How does a small helical protein hold on to a surface that is partly greasy and partly charged? That was the problem posed by this site on an ADP-ribosylarginine hydrolase from Deuterostomia, where methionine, proline and leucine side chains lie among lysines, arginines and glutamates. A binder has to cover the hydrocarbon without stranding the polar groups around it. Every structure and binding effect you will meet here was computed, and none was measured.

Here is the target: MDCTVDHYTTGMLLSAAGDALGYRNQLWEYNQSGPAIHQELQELGGLKNIKVELPDWPVSDDTVLHLATAEALATAKDGEELLHEVAFRYVEGMKDMEGRKPGPSSILGISQLRPGTEGGYRVPYNPEATGCGAAMRSMCIGLRYPHPNQLSSLVGVAVETGRMTHSHPIGFLGAVASALFTAYAVQRRPITTWGLGLLEEACPVAKTFVQSTRYAVTETERDWDYFTEKWKWYLDLRALSSGTGPVNWPDNYGPAERDEAYKSFSLSGWAGRSGHDAPMIALDALLGAGSDWEELMSRAGFHGGDSDSTAVIACCCWGLIHGIDEVPLYNYKNLEYRDRLESVAQKLYVLSH

And here is the 92-residue minibinder we started from: GDELEELLKKMKELLDKMKELLDDGDFDKDTFKEFRELKQEIIELLVQFFIILTDEDDDEEGREFRRELIEIVRELWEFIREFRRQSRERNQ

Computed backbone of the complex, before any changes:
Amino acid sequence: MDCTVDHYTTGMLLSAAGDALGYRNQLWEYNQSGPAIHQELQELGGLKNIKVELPDWPVSDDTVLHLATAEALATAKDGEELLHEVAFRYVEGMKDMEGRKPGPSSILGISQLRPGTEGGYRVPYNPEATGCGAAMRSMCIGLRYPHPNQLSSLVGVAVETGRMTHSHPIGFLGAVASALFTAYAVQRRPITTWGLGLLEEACPVAKTFVQSTRYAVTETERDWDYFTEKWKWYLDLRALSSGTGPVNWPDNYGPAERDEAYKSFSLSGWAGRSGHDAPMIALDALLGAGSDWEELMSRAGFHGGDSDSTAVIACCCWGLIHGIDEVPLYNYKNLEYRDRLESVAQKLYVLSH
Amino acid sequence: GDELEELLKKMKELLDKMKELLDDGDFDKDTFKEFRELKQEIIELLVQFFIILTDEDDDEEGREFRRELIEIVRELWEFIREFRRQSRERNQ
Repeated sequence: MDCTVDHYTTGMLLSAAGDALGYRNQLWEYNQSGPAIHQELQELGGLKNIKVELPDWPVSDDTVLHLATAEALATAKDGEELLHEVAFRYVEGMKDMEGRKPGPSSILGISQLRPGTEGGYRVPYNPEATGCGAAMRSMCIGLRYPHPNQLSSLVGVAVETGRMTHSHPIGFLGAVASALFTAYAVQRRPITTWGLGLLEEACPVAKTFVQSTRYAVTETERDWDYFTEKWKWYLDLRALSSGTGPVNWPDNYGPAERDEAYKSFSLSGWAGRSGHDAPMIALDALLGAGSDWEELMSRAGFHGGDSDSTAVIACCCWGLIHGIDEVPLYNYKNLEYRDRLESVAQKLYVLSH
Repeated sequence: GDELEELLKKMKELLDKMKELLDDGDFDKDTFKEFRELKQEIIELLVQFFIILTDEDDDEEGREFRRELIEIVRELWEFIREFRRQSRERNQ
């Protein structure tokens, strides 16, 4: 029941494995049909027969930037020193992006960072920066600040590191959601409570935090409501507005039906591309899969949307909850950056426990 | 210097091609594929440009190239947003 260093390792490993599996070197990231992906999966012999390794199964920009965030946190710096360290590592991480297709908001934001310079971790407000690029790299913040009395630290770091590329609240509240859900997984908090916790515990702290920074306050207040209104809508849809189950599922919820449902969560019809819906799809998958790794991947990683981004969040939380014993060995044995993922997870465990 | 100018030229040519797709495209399967390929190519050039730029000092030439990078990314964002908007209208 208690979260151990092995759970931390599993969370980081499976986040990256989910990245690679959902990405399949761009082939599945751009496939708009969950049923088609499932058919191709069958042709490969099923998930148990996939060897996640180079060259066919690289991690994407998601894992590169998640490692950058995690390794910055592992330095044990805090405050502005930490923010400069994160900014430095995002700039350095861009050197590892050949073939990985970082999003335009990440490129724009990171190009404007000046690590080490006063205020250099801040970039101009970008009203287009609603993407999932901050959410996909922020799970490790929940590993660093997992305890309930650390919520203010978790939210502050998620907002500030998220705003380095995704200054629109849809974007940076996605980072808050990913970090928070990871911390809730460490706390062993029932998954049915996570969405309400985001709305009632973390979002108000984030709003107050942004005001305290006196940076982009007017723009943030103007653009605030969509994230929370869409999450309230989702919680009502699933009958989770009281923070308890039972979850309200559609009668038929296979891959085709999930493609349509995930589009309905989205900002613009592209499921999982935004900061609000990548964690929402991840939560939906976690609620439905239980302890079944194959079912988790079916729901979080094998759909017609931005499947690597939803997978990184879901698989991190799932690994923290369920451990690695039931995961096919070759889904992670030769995973790109495995040694770095394990090393940073162990360091984050020491810092948080 | 000369590498950054050559990369800028290539990226601007690709943006012109993307604008042609937005203005003249049928928004069929081939249009989506071509737009995606142009987007990928620009992103790869942006990464190369960024790497070279971060190795240079903060002199006036370097600051001008940084302004050019920002403009390319903003224009790319405008084209991506417009492509998504037109795609949604045709799917409705």

The binder faced the site with its second and third helices. Each design was compared with the best so far, which I'll call the reference.

We began with Phe50→Ile and Arg84→Glu. On helix 2, Phe50 had rested against the target's Met94, Ile110 and Ser111; on helix 3, Arg84 had lain against the target's Trp270, near Arg273. These swaps yielded a predicted looser binder. The complex could not be placed reliably, so there were no new contacts to read and no way to divide the blame.

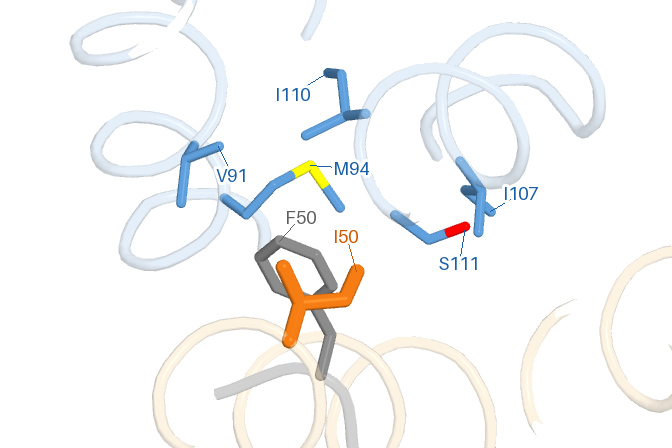
Phe50→Ile beside the target's Met94, Ile110 and Ser111, with the old side chain gray, the new one orange and target residues blue. Throughout, dashed lines are the polar contacts of just the one model drawn; the text counts only contacts that most of the models share.

Next came Arg36→Glu, Phe50→His and Leu69→Gln. Arg36 had leaned on the target's Tyr30, Phe50 sat as before, and Leu69 had grazed the target's Ser111. For this variant, the computed strength of binding shrank. Again no trustworthy pose emerged. Making two hydrophobic positions polar may have been costly, but that is only an inference.

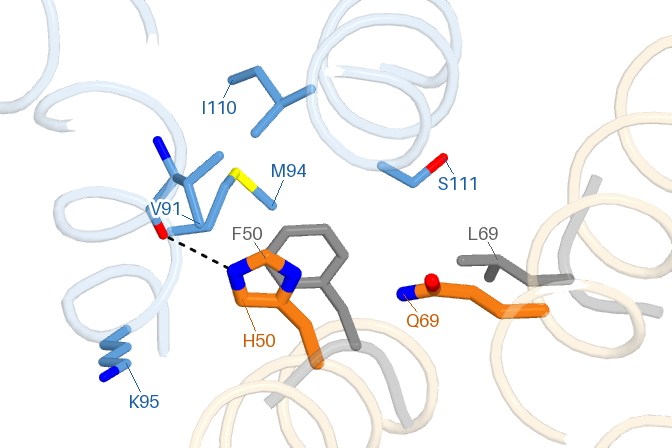
Phe50→His and Leu69→Gln, with the target's Met94, Ile110 and Ser111.

The third design paired Phe50→Val, at that same Met94 patch, with Glu78→Phe, at a position with no lasting target contact. This variant gained predicted affinity and became the reference. Val50 touched Met94 and Ser111, while Phe78 stayed out of the interface. The pose shifted: the binder's Val47 and Ile51 reached Met94, and its Lys39 traded the neighborhood of the target's Arg273 for a salt bridge with Glu29. Perhaps the smaller side chain let helix 2 settle, though neither swap was tested alone.

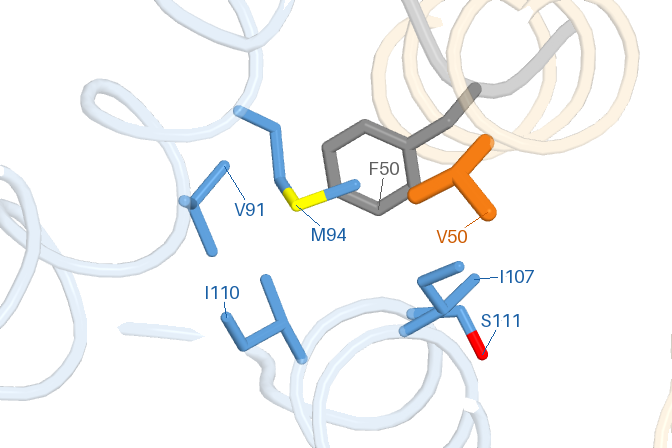
Phe50→Val, with the target's Met94, Ile107, Ile110 and Ser111.

Then we had Gln40→Glu, Arg84→Ala and Arg88→Lys. On the target, Gln40 had hydrogen-bonded to Gln26 and the Arg100 backbone. Arg84 had touched Gln32 and Trp270 and bonded to the Gly304 backbone, and Arg88 had met Lys263. What these swaps produced was essentially unaltered predicted binding. Glu40 lay against Lys101, Ala84 still touched Trp270, and Lys88 lost contact. New packing of the binder's Ile43 against Pro104 and Ile107 may have offset the missing hydrogen bonds.

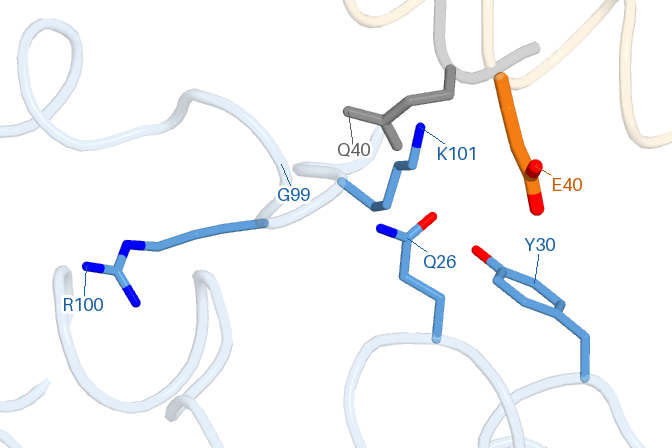
Gln40→Glu, with the target's Gln26, Arg100 and Lys101.

Now consider Lys39→Ser, Ile51→Trp and Arg84→Trp. Lys39 had paired with the target's Glu29, Ile51 had covered Met94 and Lys95, and Arg84 had spanned Gln32, Trp270 and Gly304. The swaps yielded a looser binder in the prediction. Ser39 reached nothing, Trp51 kept only Lys95, and Trp84 lay against Gln32, Gly269 and Trp270 without the backbone bond. The previous design had lost the Glu29 and Gly304 links with no net penalty, so I suspect the bulky rings, particularly the retreat of position 51 from Met94.

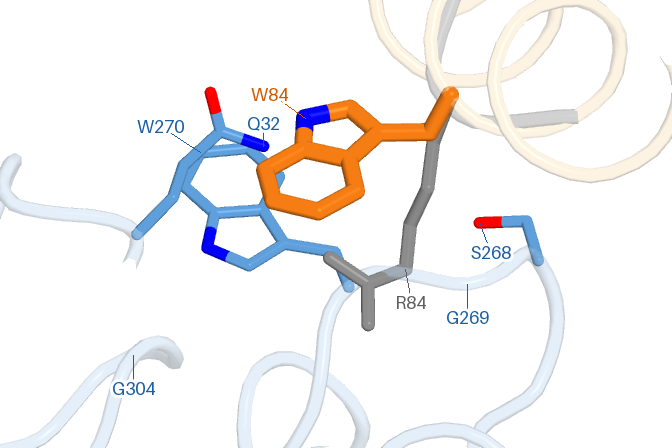
Arg84→Trp near the target's Gln32, Trp270 and Gly304, with the old binder laid onto the new pose.

The sixth design carried Gln40→Asn, Arg63→Glu and Ile70→Val. Gln40 had bonded to the target's Gln26 and Arg100, Arg63 had no regular partner, and Ile70 had touched the target's Leu108. The computed strength of binding grew, and this became the reference. Asn40 kept the Gln26 bond and met Lys101, Val70 stayed on Leu108, and Glu63 formed a salt bridge with Arg114. The binder's Lys39 also bonded to Tyr30. An acid facing an arginine is an appealing explanation, but the three swaps share the credit.

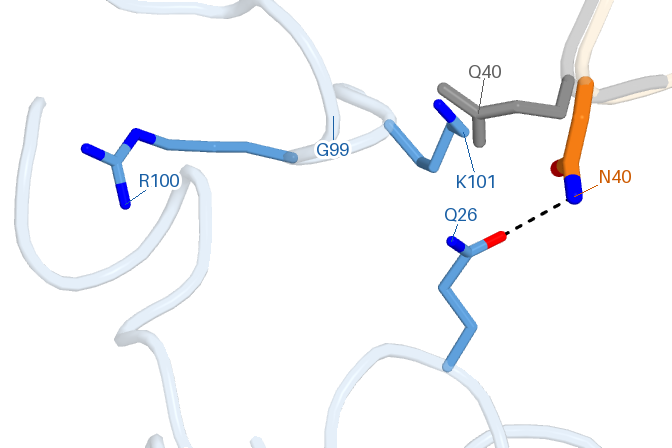
Gln40→Asn, with the target's Gln26, Arg100 and Lys101.

Asp58→Phe, Glu63→Arg and Ser87→Pro followed. Asp58, in a binder loop, and Glu63 had both formed salt bridges with the target's Arg114, while Ser87 had brushed Gln32. The variant kept its predicted affinity. Phe58 lay against Arg114, and neither Arg63 nor Pro87 held a contact. So those salt bridges seemed dispensable here, perhaps because an aromatic ring is also a good partner for arginine.

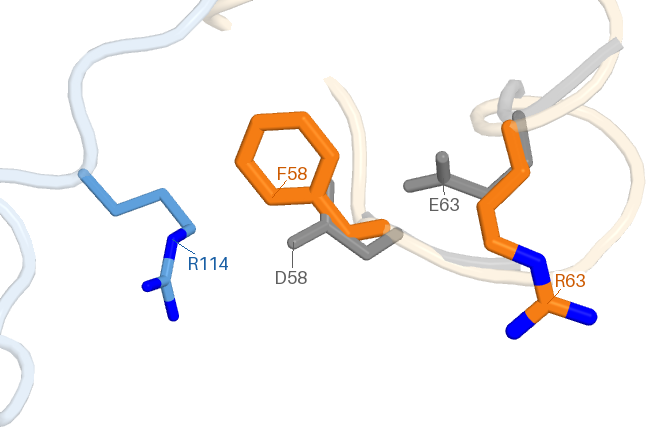
Asp58→Phe and Glu63→Arg, with the target's Arg114.

We turned to Glu44→Asn and Arg88→Phe. Glu44 had bonded to the target's Gly99 backbone and paired with Lys101; Arg88 had bonded to the Ser268 backbone. The swaps left modelled binding much as it was. Asn44 only skimmed Gly99, and Phe88 rested on Lys263. The lost polar links may have been worth little, since water competes for such groups.

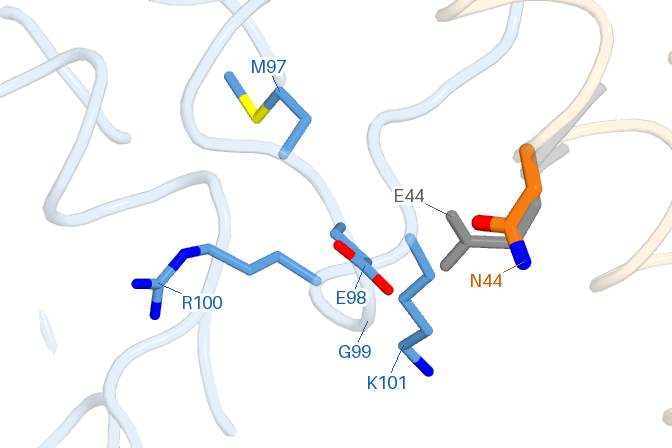
Glu44→Asn, with the target's Glu98, Gly99 and Lys101.

The ninth design combined Ile51→Leu, over the target's Met94 and Lys95, with Asp58→Pro, at the salt bridge to Arg114. It yielded a binder predicted to be equivalent to the reference. Leu51 kept both neighbors, as you might expect of an isomer, and Pro58 made only glancing contact with Arg114. Once more, the acid at 58 appeared optional.

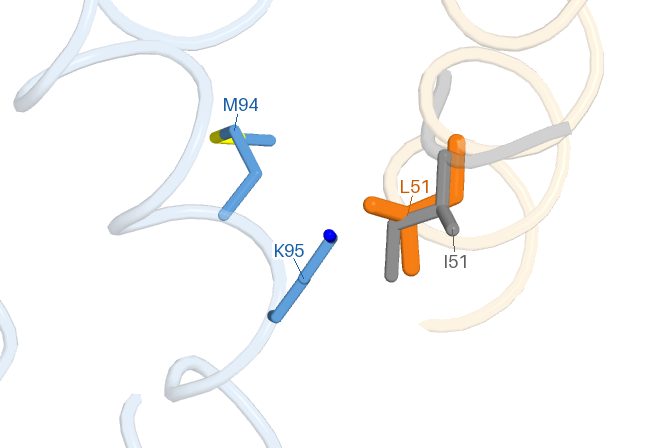
Ile51→Leu, with the target's Met94 and Lys95.

Then came Lys39→Glu, Val47→Ile and Asp58→Tyr. Lys39 had bonded to the target's Tyr30, Val47 had sat among Met94, Met97 and Pro102, and Asp58 had paired with Arg114. For this variant, predicted binding strength rose, giving us a new reference. Glu39 formed a salt bridge with Lys101, which the binder's Glu44 gave up. Ile47 brought an extra carbon to the same hydrophobic patch. Tyr58 lay against Arg114 and hydrogen-bonded to the Leu113 backbone, something a phenylalanine side chain cannot do. Any of the three could have helped.

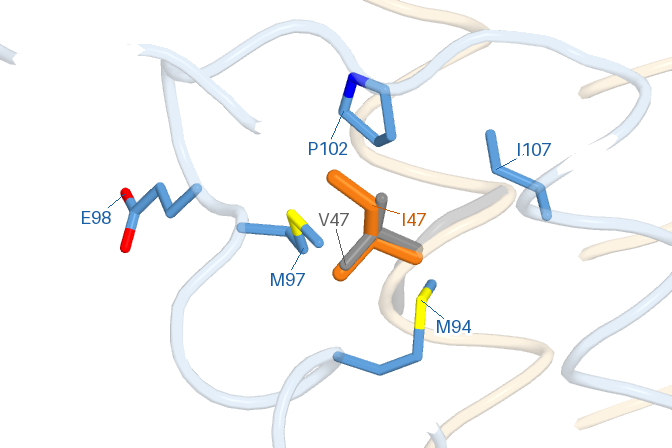
Val47→Ile, with the target's Met94, Met97 and Pro102.

Glu44→Asn returned, now with Ile80→Leu. Glu44 had bonded to the target's Gly99 backbone while pressing against the like-charged Glu98, and Ile80 had touched Trp270. The variant retained its computed affinity. Asn44 just brushed Glu98 and Gly99, while Leu80 and the binder's Leu76 met Pro104. Relief from repulsion may have balanced the lost bond, while one hydrophobic contact replaced another.

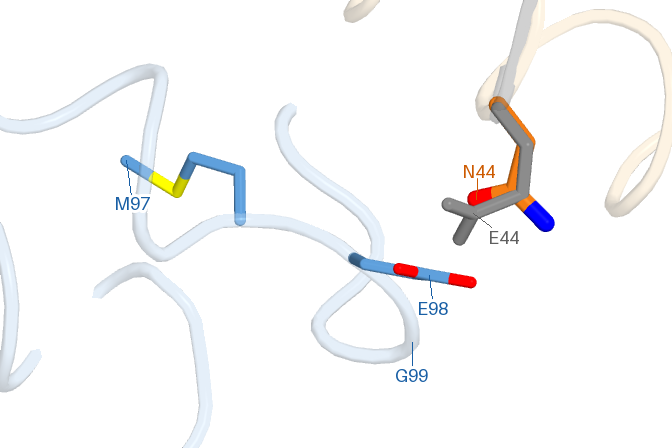
Glu44→Asn, with the target's Met97, Glu98 and Gly99.

The twelfth design joined Arg66→His, Ile80→Leu and Arg88→Phe. Arg66 had bonded to the target's Ser111 backbone near Arg114, Ile80 had rested on Trp270, and Arg88 had sat close to the positive Lys263. What these swaps produced was weaker predicted binding. His66 bonded to the Ser111 side chain and touched Gln112, Leu80 hardly reached Pro104 or Trp270, and Phe88 met Lys263 and Gly269. The binder's Trp77 also left Trp270, and Glu63 lost Arg114. Looser packing around Trp270 may have mattered, although Leu80 had been tolerated before.

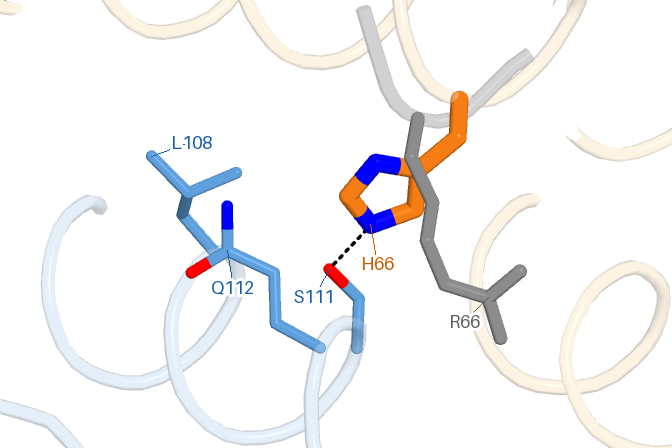
Arg66→His, with the target's Leu108, Ser111 and Gln112.

Arg66→His and Arg88→Phe then appeared with Val73→Leu. The arginines had the partners I just described, and Val73 had touched the target's Pro104 and Leu108. This yielded a binder modelled as level with the reference. His66 bonded to both backbone and side chain of Ser111, Phe88 met Gln32, and Leu73 extended its reach to Ile107. Glu63 lost its salt bridge here too, so that loss alone could hardly explain the preceding result. Keeping Ile80, adding Leu73, or both apparently made the difference.

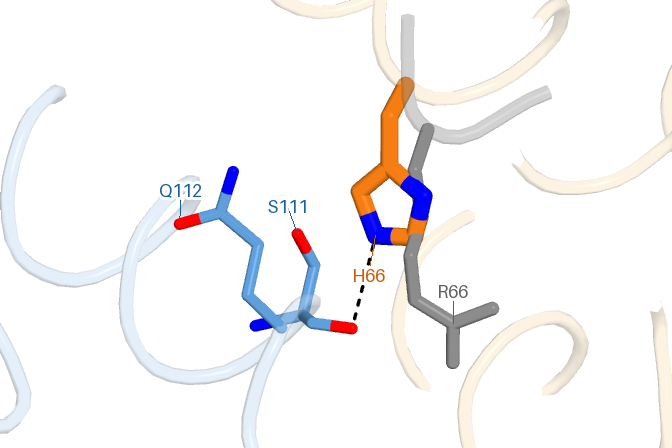
Arg66→His, with the target's Ser111 and Gln112.

Take now Glu39→Asp, Ile47→Thr and Arg88→Ala. Glu39 had paired with the target's Lys101, Ile47 had covered Met94, Met97 and Pro102, and Arg88 had been near Lys263. The predicted strength of binding fell. Asp39 kept the salt bridge and bonded to Tyr30, Ala88 grazed Gln32, and Thr47 held only Met94. Since position 88 had tolerated other swaps, the likeliest cause was a smaller, polar side chain on the hydrophobic patch.

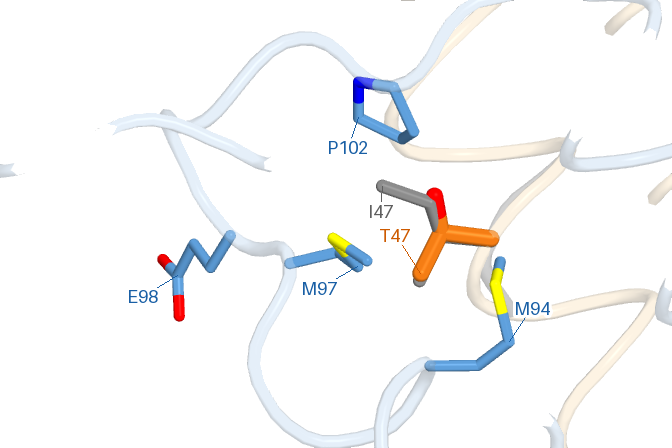
Ile47→Thr, with the target's Met94, Met97 and Pro102.

The best design overall was therefore the tenth, predicted to bind far better than the start, with a confidently modelled interface. It carried Lys39→Glu, Gln40→Asn, Val47→Ile, Phe50→Val, Asp58→Tyr, Arg63→Glu, Ile70→Val and Glu78→Phe.

Here is its sequence: GDELEELLKKMKELLDKMKELLDDGDFDKDTFKEFRELENEIIELLIQFVIILTDEDYDEEGEEFRRELVEIVRELWFFIREFRRQSRERNQ

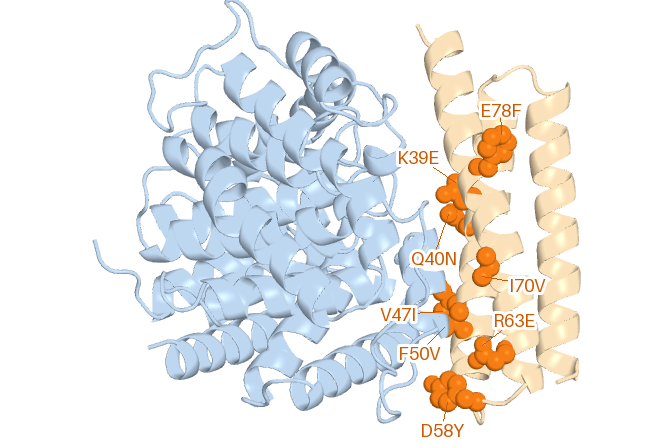
The whole final complex, with the target pale blue, the binder pale orange and side chains that differ from the start as orange spheres.

So what does this target want? Remembering that the swaps always came in groups, the predictions favor an aliphatic face on the binder's helix 2: isoleucine at 47, valine at 50 and isoleucine or leucine at 51 around the target's Met94, with Ile43 and Leu46 reaching Pro102 and Ile107. On helix 3, they favor hydrophobic side chains at 69, 70 and 73 against Leu108, and Trp77 and Ile80 against Trp270.

Around that core, they favor an acid at binder position 39 for the target's Lys101, asparagine at 40 for Gln26, and tyrosine at 58 for Leu113 and Arg114. Positions 44, 63 and 88 appeared more forgiving. What they argue against, tentatively, is a polar residue at 47 or 50, a bulky ring at 51, and glutamate or tryptophan at 84.